# A minibinder at the tryptophan loop of a GUN4 domain

A tryptophan in a surface loop is the landmark of this site on a GUN4 domain protein from Cyanophyceae. Our binder is a helical miniprotein of 83 residues. The structures, and every verdict on binding, come from computation rather than experiment.

Target sequence: MSDMRSPSLDATAATSNDAAIDPPNSSISEAQANQRAILALIEQLGAPKETTQAKAISELAGFGEAAIAPLIDFLLRRRNASITPNYLDGKAYQLLLGSSSPQAIEAIATHFPKGVVTCDPAVSLDLELLQNLLARQDYQAADKLTSQKMCVAAGNGASERGWLYFTDVDQIAPVDLAAIDQLWLVYSENKFGFSMQRKLWLGLNKNWDKLWQKIGWKSDGKFTRYPDGFSWDISAPKGHLPLSNQIRGNKTIKAIFSHRLWQD

Starting binder: SEKRLIKLLTIAIKAFKKLEALGGKMTRKEAKKLARKELIKNGLSKKDFKTADKMFDMLVEAAKQGLPVPMVTDGIMDVFEKQ

Backbone model:
């Protein structure tokens, strides 16, 4: 009863002969679908919403070598337009840094040898190593270095002493604290940094115990054990890092959250 | 005074970090002796030995609980500022 549907015998047979030599149509169609997907993602990199741009960057990572040129172009356009680097730049940079593509390696060496952030000339700190550690997602080393840089920023007393007392925090210039915070936010998908911790603290009505639980410093009535109890990767809760804050006493962390940097 | 307490805690921290670095090659008693010598070298006196020893012991106890030095300095200072 279905025998009259063999209309493929005439035109389809001739078409099938040509298709047998050429690559499968599904391969060509898949390549065309991939090209359309990449072009759509490139358009989304120019979208006005950061969440749209962030999703596009994340999805481009799945296209391997084809994503490299768009990610380089994204970073260069933002720098050429003098856009302040944020977590979009950091994520794009981290994807390039993790690539073995010769094009990505050359672009980093040529255009971004020290990362995507150029600190304000007024910053007194040398933050090059901190940026490198954060870009490579070495958050544990970055946390230790952040504690040291906070002491340096607070002056010779704290620097020589090797630890930060709460009355030292006022001595940290706003531009220095802002630079440290920017680096943490840029290379952590906005999850880490003193400003994120402060935002969470304010949203919890300044409740310290709720903050410790929210940022993963306390669980089931117990403080998280250093170092192995902490999460040293992006899976950590928002605000989990840096750990240079005081858990048992809150005067130093309170002084950081009350810094004049945040009040204007 | 706070300046005195800051100096004492700094000396205790140095001794504690040396104890950690030497990992079993130095006893707590030996580390306390080093802190006391450093205390005298920095113009403090034997009357400060008890406070320095207590600060050192608090650092050791915090470490047993997995609390690194930066996370406990406020709490230690609070104890002695209230005295």
């Amino acid at each position: 009863m279905s025998d009259m549907r063999s209309p493929s015998l005439d035109a389809t047979a001739a078409t099938s002969n040509d298709a047998a030599i050429d690559p499968p149509n599904s391969s060509i169609s898949e390549a065309q679908a991939n090209q359309r997907a990449i072009l759509a993602l490139i358009e989304q990199l120019g979208a006005p919403k950061e969440t749209t741009q962030a999703k596009a960057i994340s999805e481009l990572a799945g296209f391997g070598e084809a994503a490299i040129a768009p990610l380089i172009d994204f970073l260069l356009r933002r720098r050429n337009a003098s856009i302040t680097p944020n977590y979009l730049d950091g994520k794009a940079y981290q994807l390039l840094l993790g690539s073995s593509s010769p094009q990505a390696i050359e672009a980093i060496a040529t255009h971004f040898p020290k990362g995507v952030v150029t600190c304000d000339p007024a910053v007194s700190l040398d933050l090059e190593l901190l940026q490198n550690l954060l870009a490579r997602q070495d958050y544990q080393a970055a946390d230790k270095l952040t504690s040291q840089k906070m002491c340096v920023a607070a002056g010779n007393g704290a620097s020589e002493r090797g630890w930060l007392y709460f009355t030292d925090v006022d001595q940290i210039a706003p531009v220095d604290l802002a630079a440290i915070d920017q680096l943490w936010l840029v290379y952590s998908e906005n999850k880490f940094g003193f400003s994120m911790q402060r935002k969470l603290w304010l949203g919890l009505n300044k409740n310290w115990d709720k903050l410790w639980q929210k940022i993963g410093w306390k669980s089931d009535g117990k403080f998280t054990r250093y170092p192995d109890g902490f999460s040293w990767d992006i899976s950590a809760p928002k605000g989990h890092l840096p750990l240079s804050n005081q858990i048992r006493g809150n005067k130093t962390i309170k002084a950081i959250f009350s810094h004049r940097l945040w009040q204007d | 005074s706070e300046k005195r307490l800051i100096k004492l805690l700094t000396i205790a921290i140095k001794a504690f970090k040396k104890l950690e670095a030497l990992g079993g090659k130095m006893t707590r008693k030996e580390a306390k002796k080093l802190a006391r010598k450093e205390l005298i070298k920095n113009g403090l006196s034997k009357k400060d030995f008890k406070t320095a020893d207590k600060m050192f012991d608090m650092l050791v106890e915090a470490a047993k609980q997995g609390l690194p030095v930066p996370m406990v300095t406020d709490g230690i200072m609070d104890v002695f500022e209230k005295q």

The binder's helices 1 and 4 meet around the target's W163 and Y165. Helix 4 also runs along the target's 243–252 stretch, and the binder loop just before it faces the target's 223–226 loop. Each mutant is made from the best design so far, the template, and compared with it.

## The tryptophan and the start of helix 4

L to P at position 9, binder against target: a large predicted regression from the template. The leucine, in helix 1, rests against the target's W163, and the mutant has no reliable docked structure. Proline lacks the amide hydrogen a helix needs, so it probably distorts helix 1 as well as giving up a greasy contact.

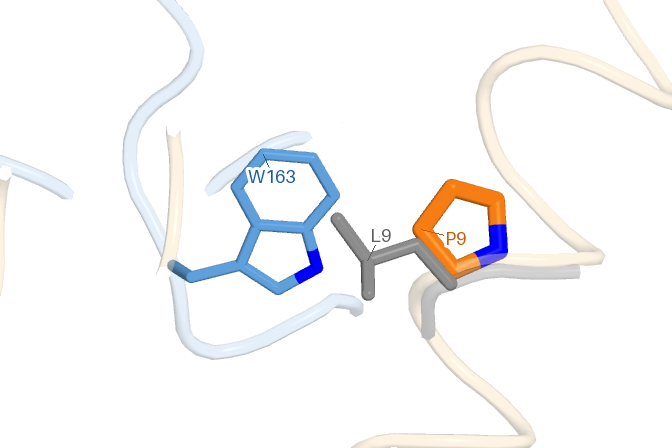
L to P at 9 beside target W163, overlaid on the earlier pose, with the old side chain gray, the new one orange and target residues blue. These views use one predicted model apiece and draw its polar contacts as dashes; the description keeps to bonds found in a majority of the models.

Consider P to H at position 70 with V to H at position 72, which is predicted to worsen binding greatly. In helix 4, the proline's backbone hydrogen-bonds to the target's Q246, which the valine only grazes. The mutant finds no convincing placement. Polar rings may fit poorly here, but we cannot blame either alone.

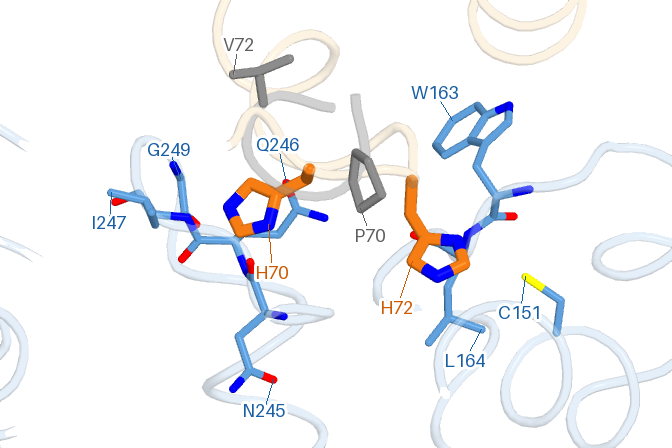
Histidines at 70 and 72, overlaid on the earlier pose, near target W163, N245, Q246 and I247.

It seems from the prediction that the L to R mutant at position 9 binds far less strongly than the template. Again no dependable complex emerges. Arginine suits a helix, so the likelier trouble is a charge where leucine covered the target's W163, with the target's positive R161 nearby.

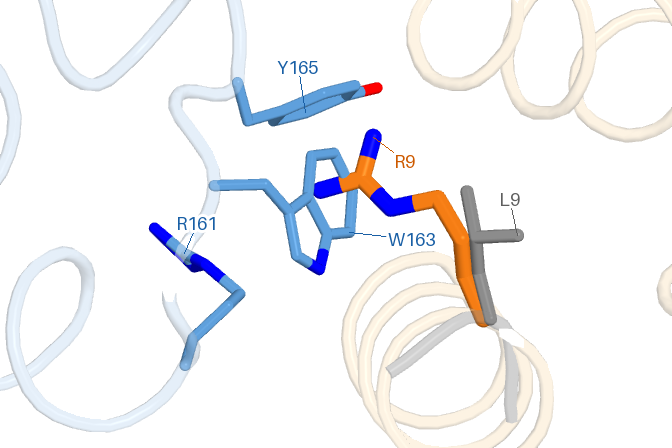
L to R at 9, overlaid on the earlier pose, with target R161, W163 and Y165.

## The binder loop and the acidic face of helix 4

Q to T at position 65 with D to S at position 78 is a predicted step down from the template. In helix 3, the glutamine just brushes the target's R225, whereas the threonine bonds to it through its backbone. In helix 4, the aspartate's salt bridge to the target's K251 disappears, and serine holds nothing steadily. Both new residues are also mediocre helix formers, so the cause is open.

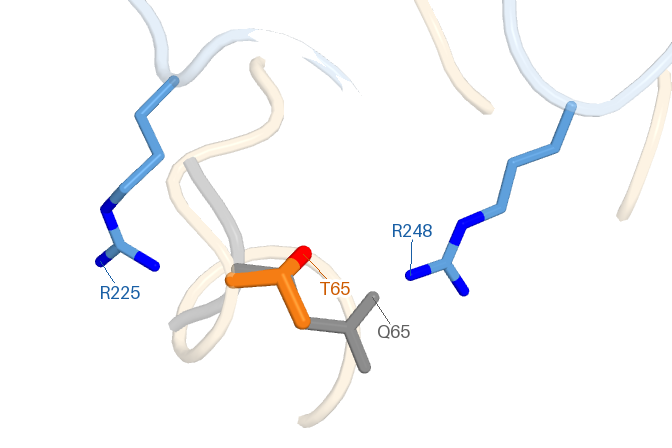
Q to T at 65, with target R225 and R248.

Consider G to Q at position 66 with G to N at position 75, which is expected to weaken binding severely. The loop glycine at 66 pairs backbone to backbone with the target's Y226, and the helix 4 glycine at 75 skims the target's G249. No trustworthy arrangement remains. Either site may need glycine's flexibility or small size.

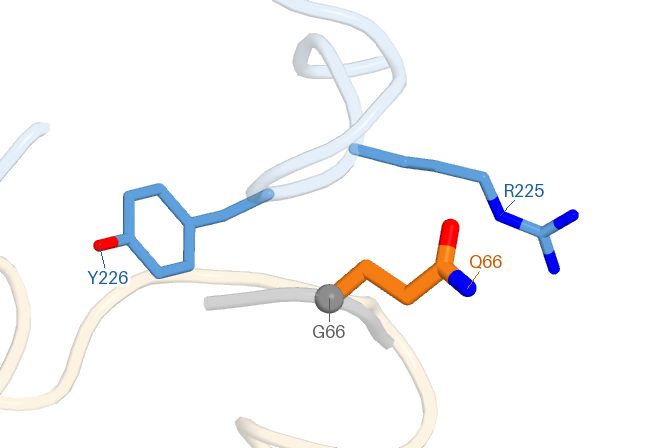
G to Q at 66, with target R225 and Y226.

The D to E mutant at position 74 seems, as modelled, to bind less strongly than the template. This helix 4 aspartate nestles among the target's Q246, G249, K251 and T252, hydrogen-bonding to the backbone of K251 and T252 and to the threonine side chain. With glutamate the docking is uncertain. The charge is unchanged, which suggests that length matters.

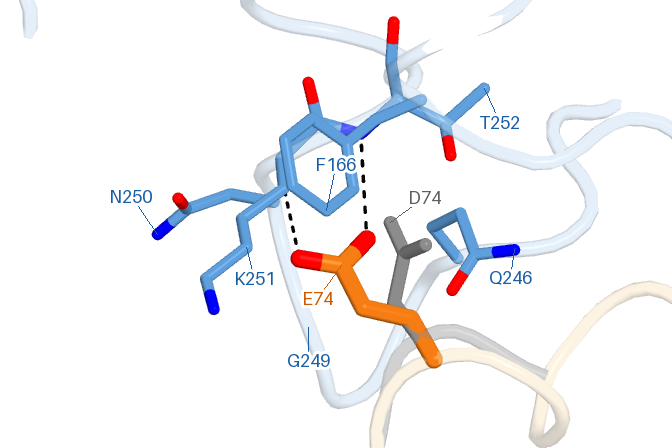
D to E at 74, with target Q246, G249, K251 and T252.

M to Q at position 77 with E to Q at position 81 gives a steep predicted regression. Toward the end of helix 4, the methionine lies across the target's W163 and Y165, while the glutamate hydrogen-bonds to Y165 and pairs with the target's K251. The mutant cannot be placed with confidence. It loses a hydrophobic surface and a charge together, and either could matter.

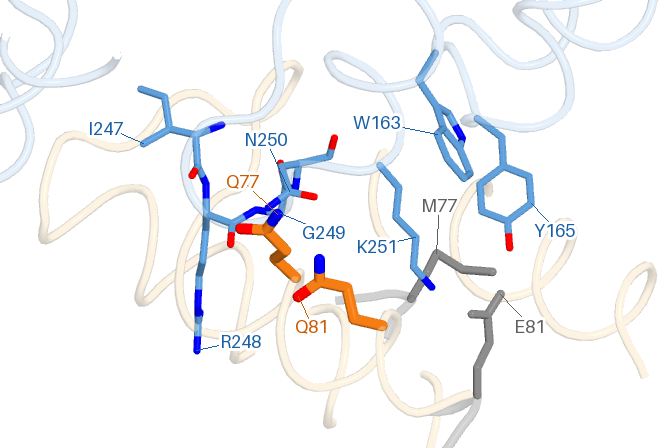
Glutamines at 77 and 81, overlaid on the earlier pose, with target W163, Y165 and K251.

Consider L to R at position 19 with L to Y at position 67, which is predicted to improve binding. Position 19, in helix 1, has no lasting target contact either way. In the loop, leucine 67 scarcely reaches the target's F223, but tyrosine lies against F223, R225 and I247 and hydrogen-bonds to the F223 backbone.

Nearby, binder V72 settles onto the target's I247, and binder T73 and D74 bond to the target's N245, though D74 loses some packing with T252. The tyrosine is the plausible cause, but this mutant does not isolate it. Both changes enter the template.

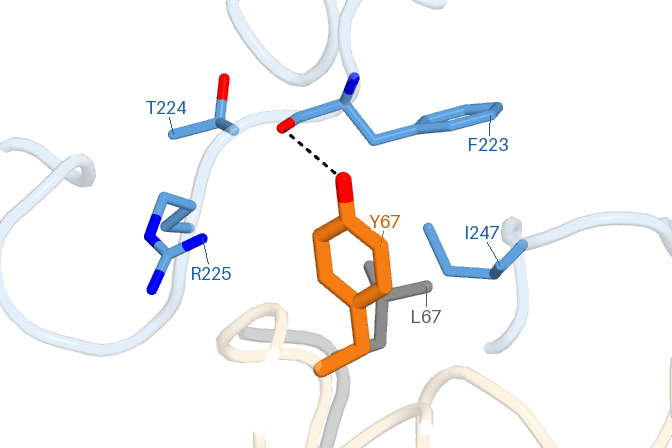
L to Y at 67, with target F223, R225 and I247.

## Helix 4 and its neighbours in helix 1

It appears that the V to Q mutant at position 72 binds less strongly in the model than the new template. Valine's contact with the target's I247 gives way to glancing approaches to N245 and R248. Binder Q65 gains a hydrogen bond to R248, but binder D74 loses its hold on N245 and Y67 its packing with R225. A polar amide is probably a poor partner for the isoleucine.

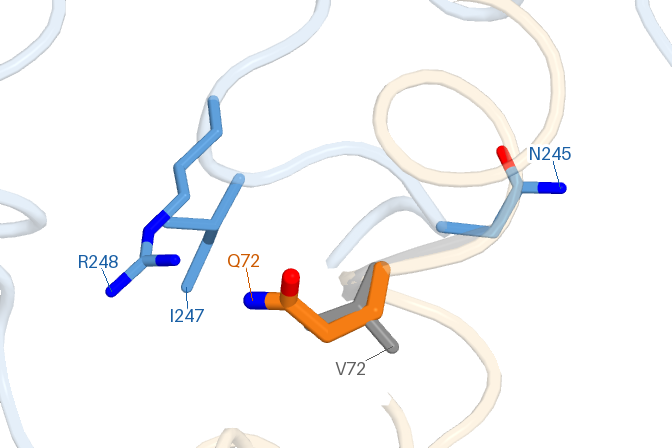
V to Q at 72, with target N245, I247 and R248.

V to A at position 72 with D to A at position 74 is a large predicted regression. No credible complex forms. Alanine has less surface to offer the target's I247 and cannot make the aspartate's side-chain bonds to K251 and T252. The two losses cannot be separated.

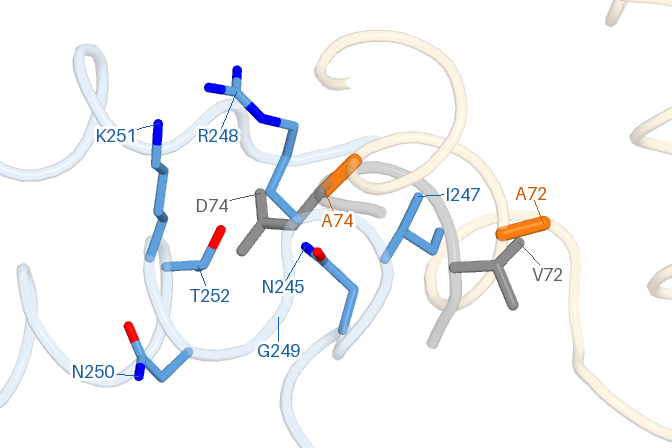
Alanines at 72 and 74, with target N245, I247, K251 and T252.

Consider I to L at position 13, which tends to worsen predicted binding. Both isomers touch the target's W163 from helix 1, so the local contact does not explain it. Farther off, binder Y67 loses its bond to F223 and its packing with R225, and binder M71 slides from the target's F230 toward S244 and N245. The altered branching may shift how the binder sits.

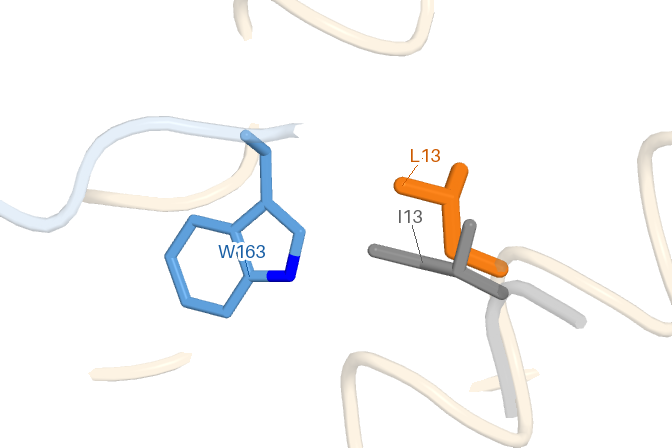
I to L at 13, against target W163.

On this template, the D to E mutant at position 74 is again predicted to bind less strongly. This time it docks, keeping the bonds to the target's K251 and T252 and adding one to the N250 backbone. However, binder G66 loses its pairing with the target's Y226, and binder Y67 leaves F223 for Y226. I would infer that the longer side chain fits only by displacing the binder.

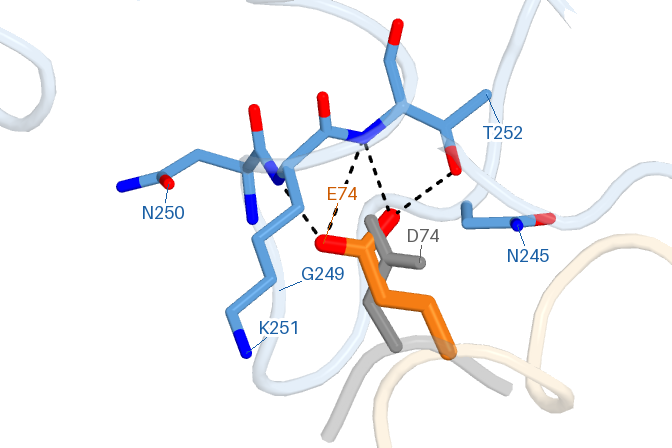
D to E at 74, with target N245, N250, K251 and T252.

M to Y at position 71 with E to R at position 81 brings essentially no predicted change, and the template stays. The methionine in helix 4 touches the target's Y226, F230 and Q246 and pairs with the I247 backbone. Tyrosine keeps Y226, meets L243 and S244 instead of the others, and hydrogen-bonds to the target's D143. Arginine keeps the bond to Y165 but puts a positive charge beside K251. Both changes may be tolerated, or they may offset each other.

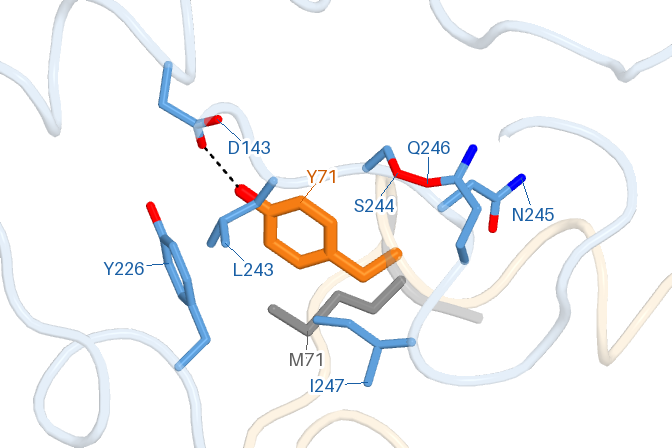
M to Y at 71, with target D143, Y226, L243 and S244.

Consider L to M at position 9 with T to V at position 73, which is expected to weaken binding. Both positions stay in contact with the target's W163, but valine has no hydroxyl to keep threonine's bond to the target's N245. That is the visible loss, although the more flexible methionine could also contribute.

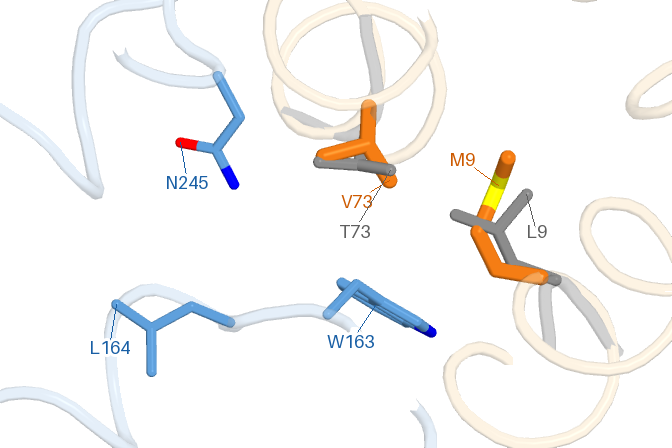
L to M at 9 and T to V at 73, with target W163 and N245.

It seems that the P to F mutant at position 70 binds far more strongly than the template, by prediction. Proline only skirts the target's S244 and N245, whereas phenylalanine reaches Y226 and L243. A large nonpolar ring probably covers a hydrophobic patch left unused, outweighing the lost backbone bond from binder D74 to N245. The earlier histidine was smaller, more polar and accompanied by another change. This mutant becomes the template.

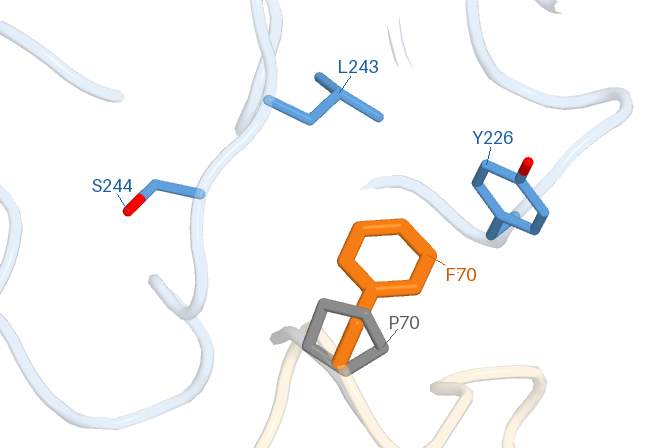
P to F at 70, with target Y226, L243 and S244.

## The edges of the interface

Y to L at position 67 with E to L at position 81 is a predicted regression from that template. Leucine 67 keeps the target's I247 but loses F223 and R225. Leucine 81 gives up the hydrogen bond to the target's Y165 and the salt bridge to K251. Added contacts from binder K64, F70 and M71 evidently do not compensate. This fits a useful tyrosine at 67, though position 81 may share the blame.

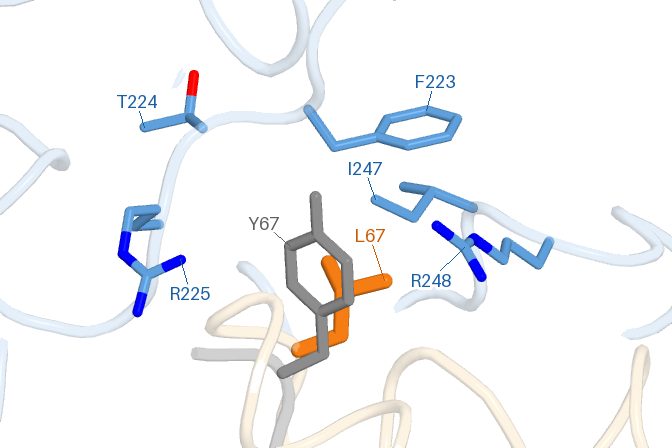
Y to L at 67, with target F223, R225 and I247.

Consider D to E at position 78, which is predicted to leave binding about the same, so the aspartate stays. The salt bridge to the target's K251 goes, and glutamate makes only passing contact with K251 and R248. That bridge therefore looks dispensable, and its loss alone is unlikely to explain the earlier serine-containing mutant.

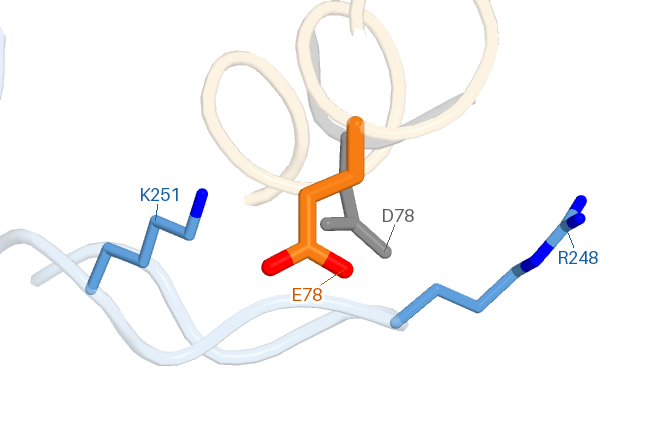
D to E at 78, with target R248 and K251.

## What this surface asks of a binder

The best design carries L to R at position 19, L to Y at position 67 and P to F at position 70. It is predicted to bind far better than the start, with a confidently modelled interface.

Final binder: SEKRLIKLLTIAIKAFKKREALGGKMTRKEAKKLARKELIKNGLSKKDFKTADKMFDMLVEAAKQGYPVFMVTDGIMDVFEKQ

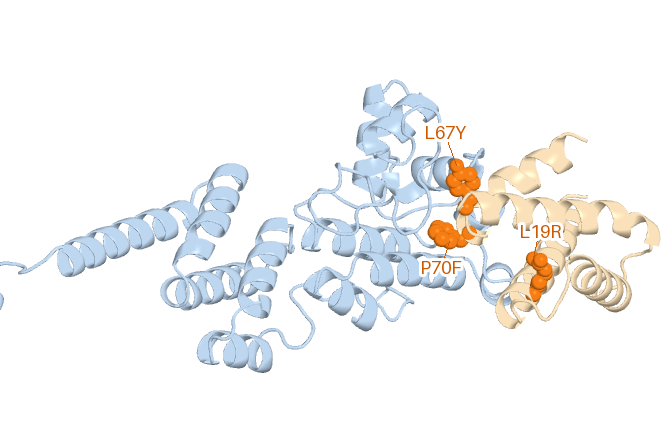
The final complex, target pale blue and binder pale orange, with side chains that differ from the start as orange spheres.

The predictions favor hydrophobic cover for the target's W163 and Y165, supplied by binder I6, L9, I13 and M77. They disfavor proline or arginine at 9, and even leucine at 13.

Toward the target's 223–226 loop they favor aromatic side chains. The clearest case is phenylalanine at 70, against Y226 and L243. Tyrosine at 67, reaching F223, is also supported, though never changed alone. Along the target's 243–252 stretch they favor a compact hydrophobe at 72 against I247, and aspartate at 74 against K251 and T252, where the longer glutamate is best avoided.

On evidence from paired changes only, the predictions also favor keeping the binder's glycines at 66 and 75, threonine at 73, and a residue at 81 that can hydrogen-bond to the target's Y165. Salt bridges to the target's K251 appear more negotiable than the hydrophobic packing and the close fit at 74.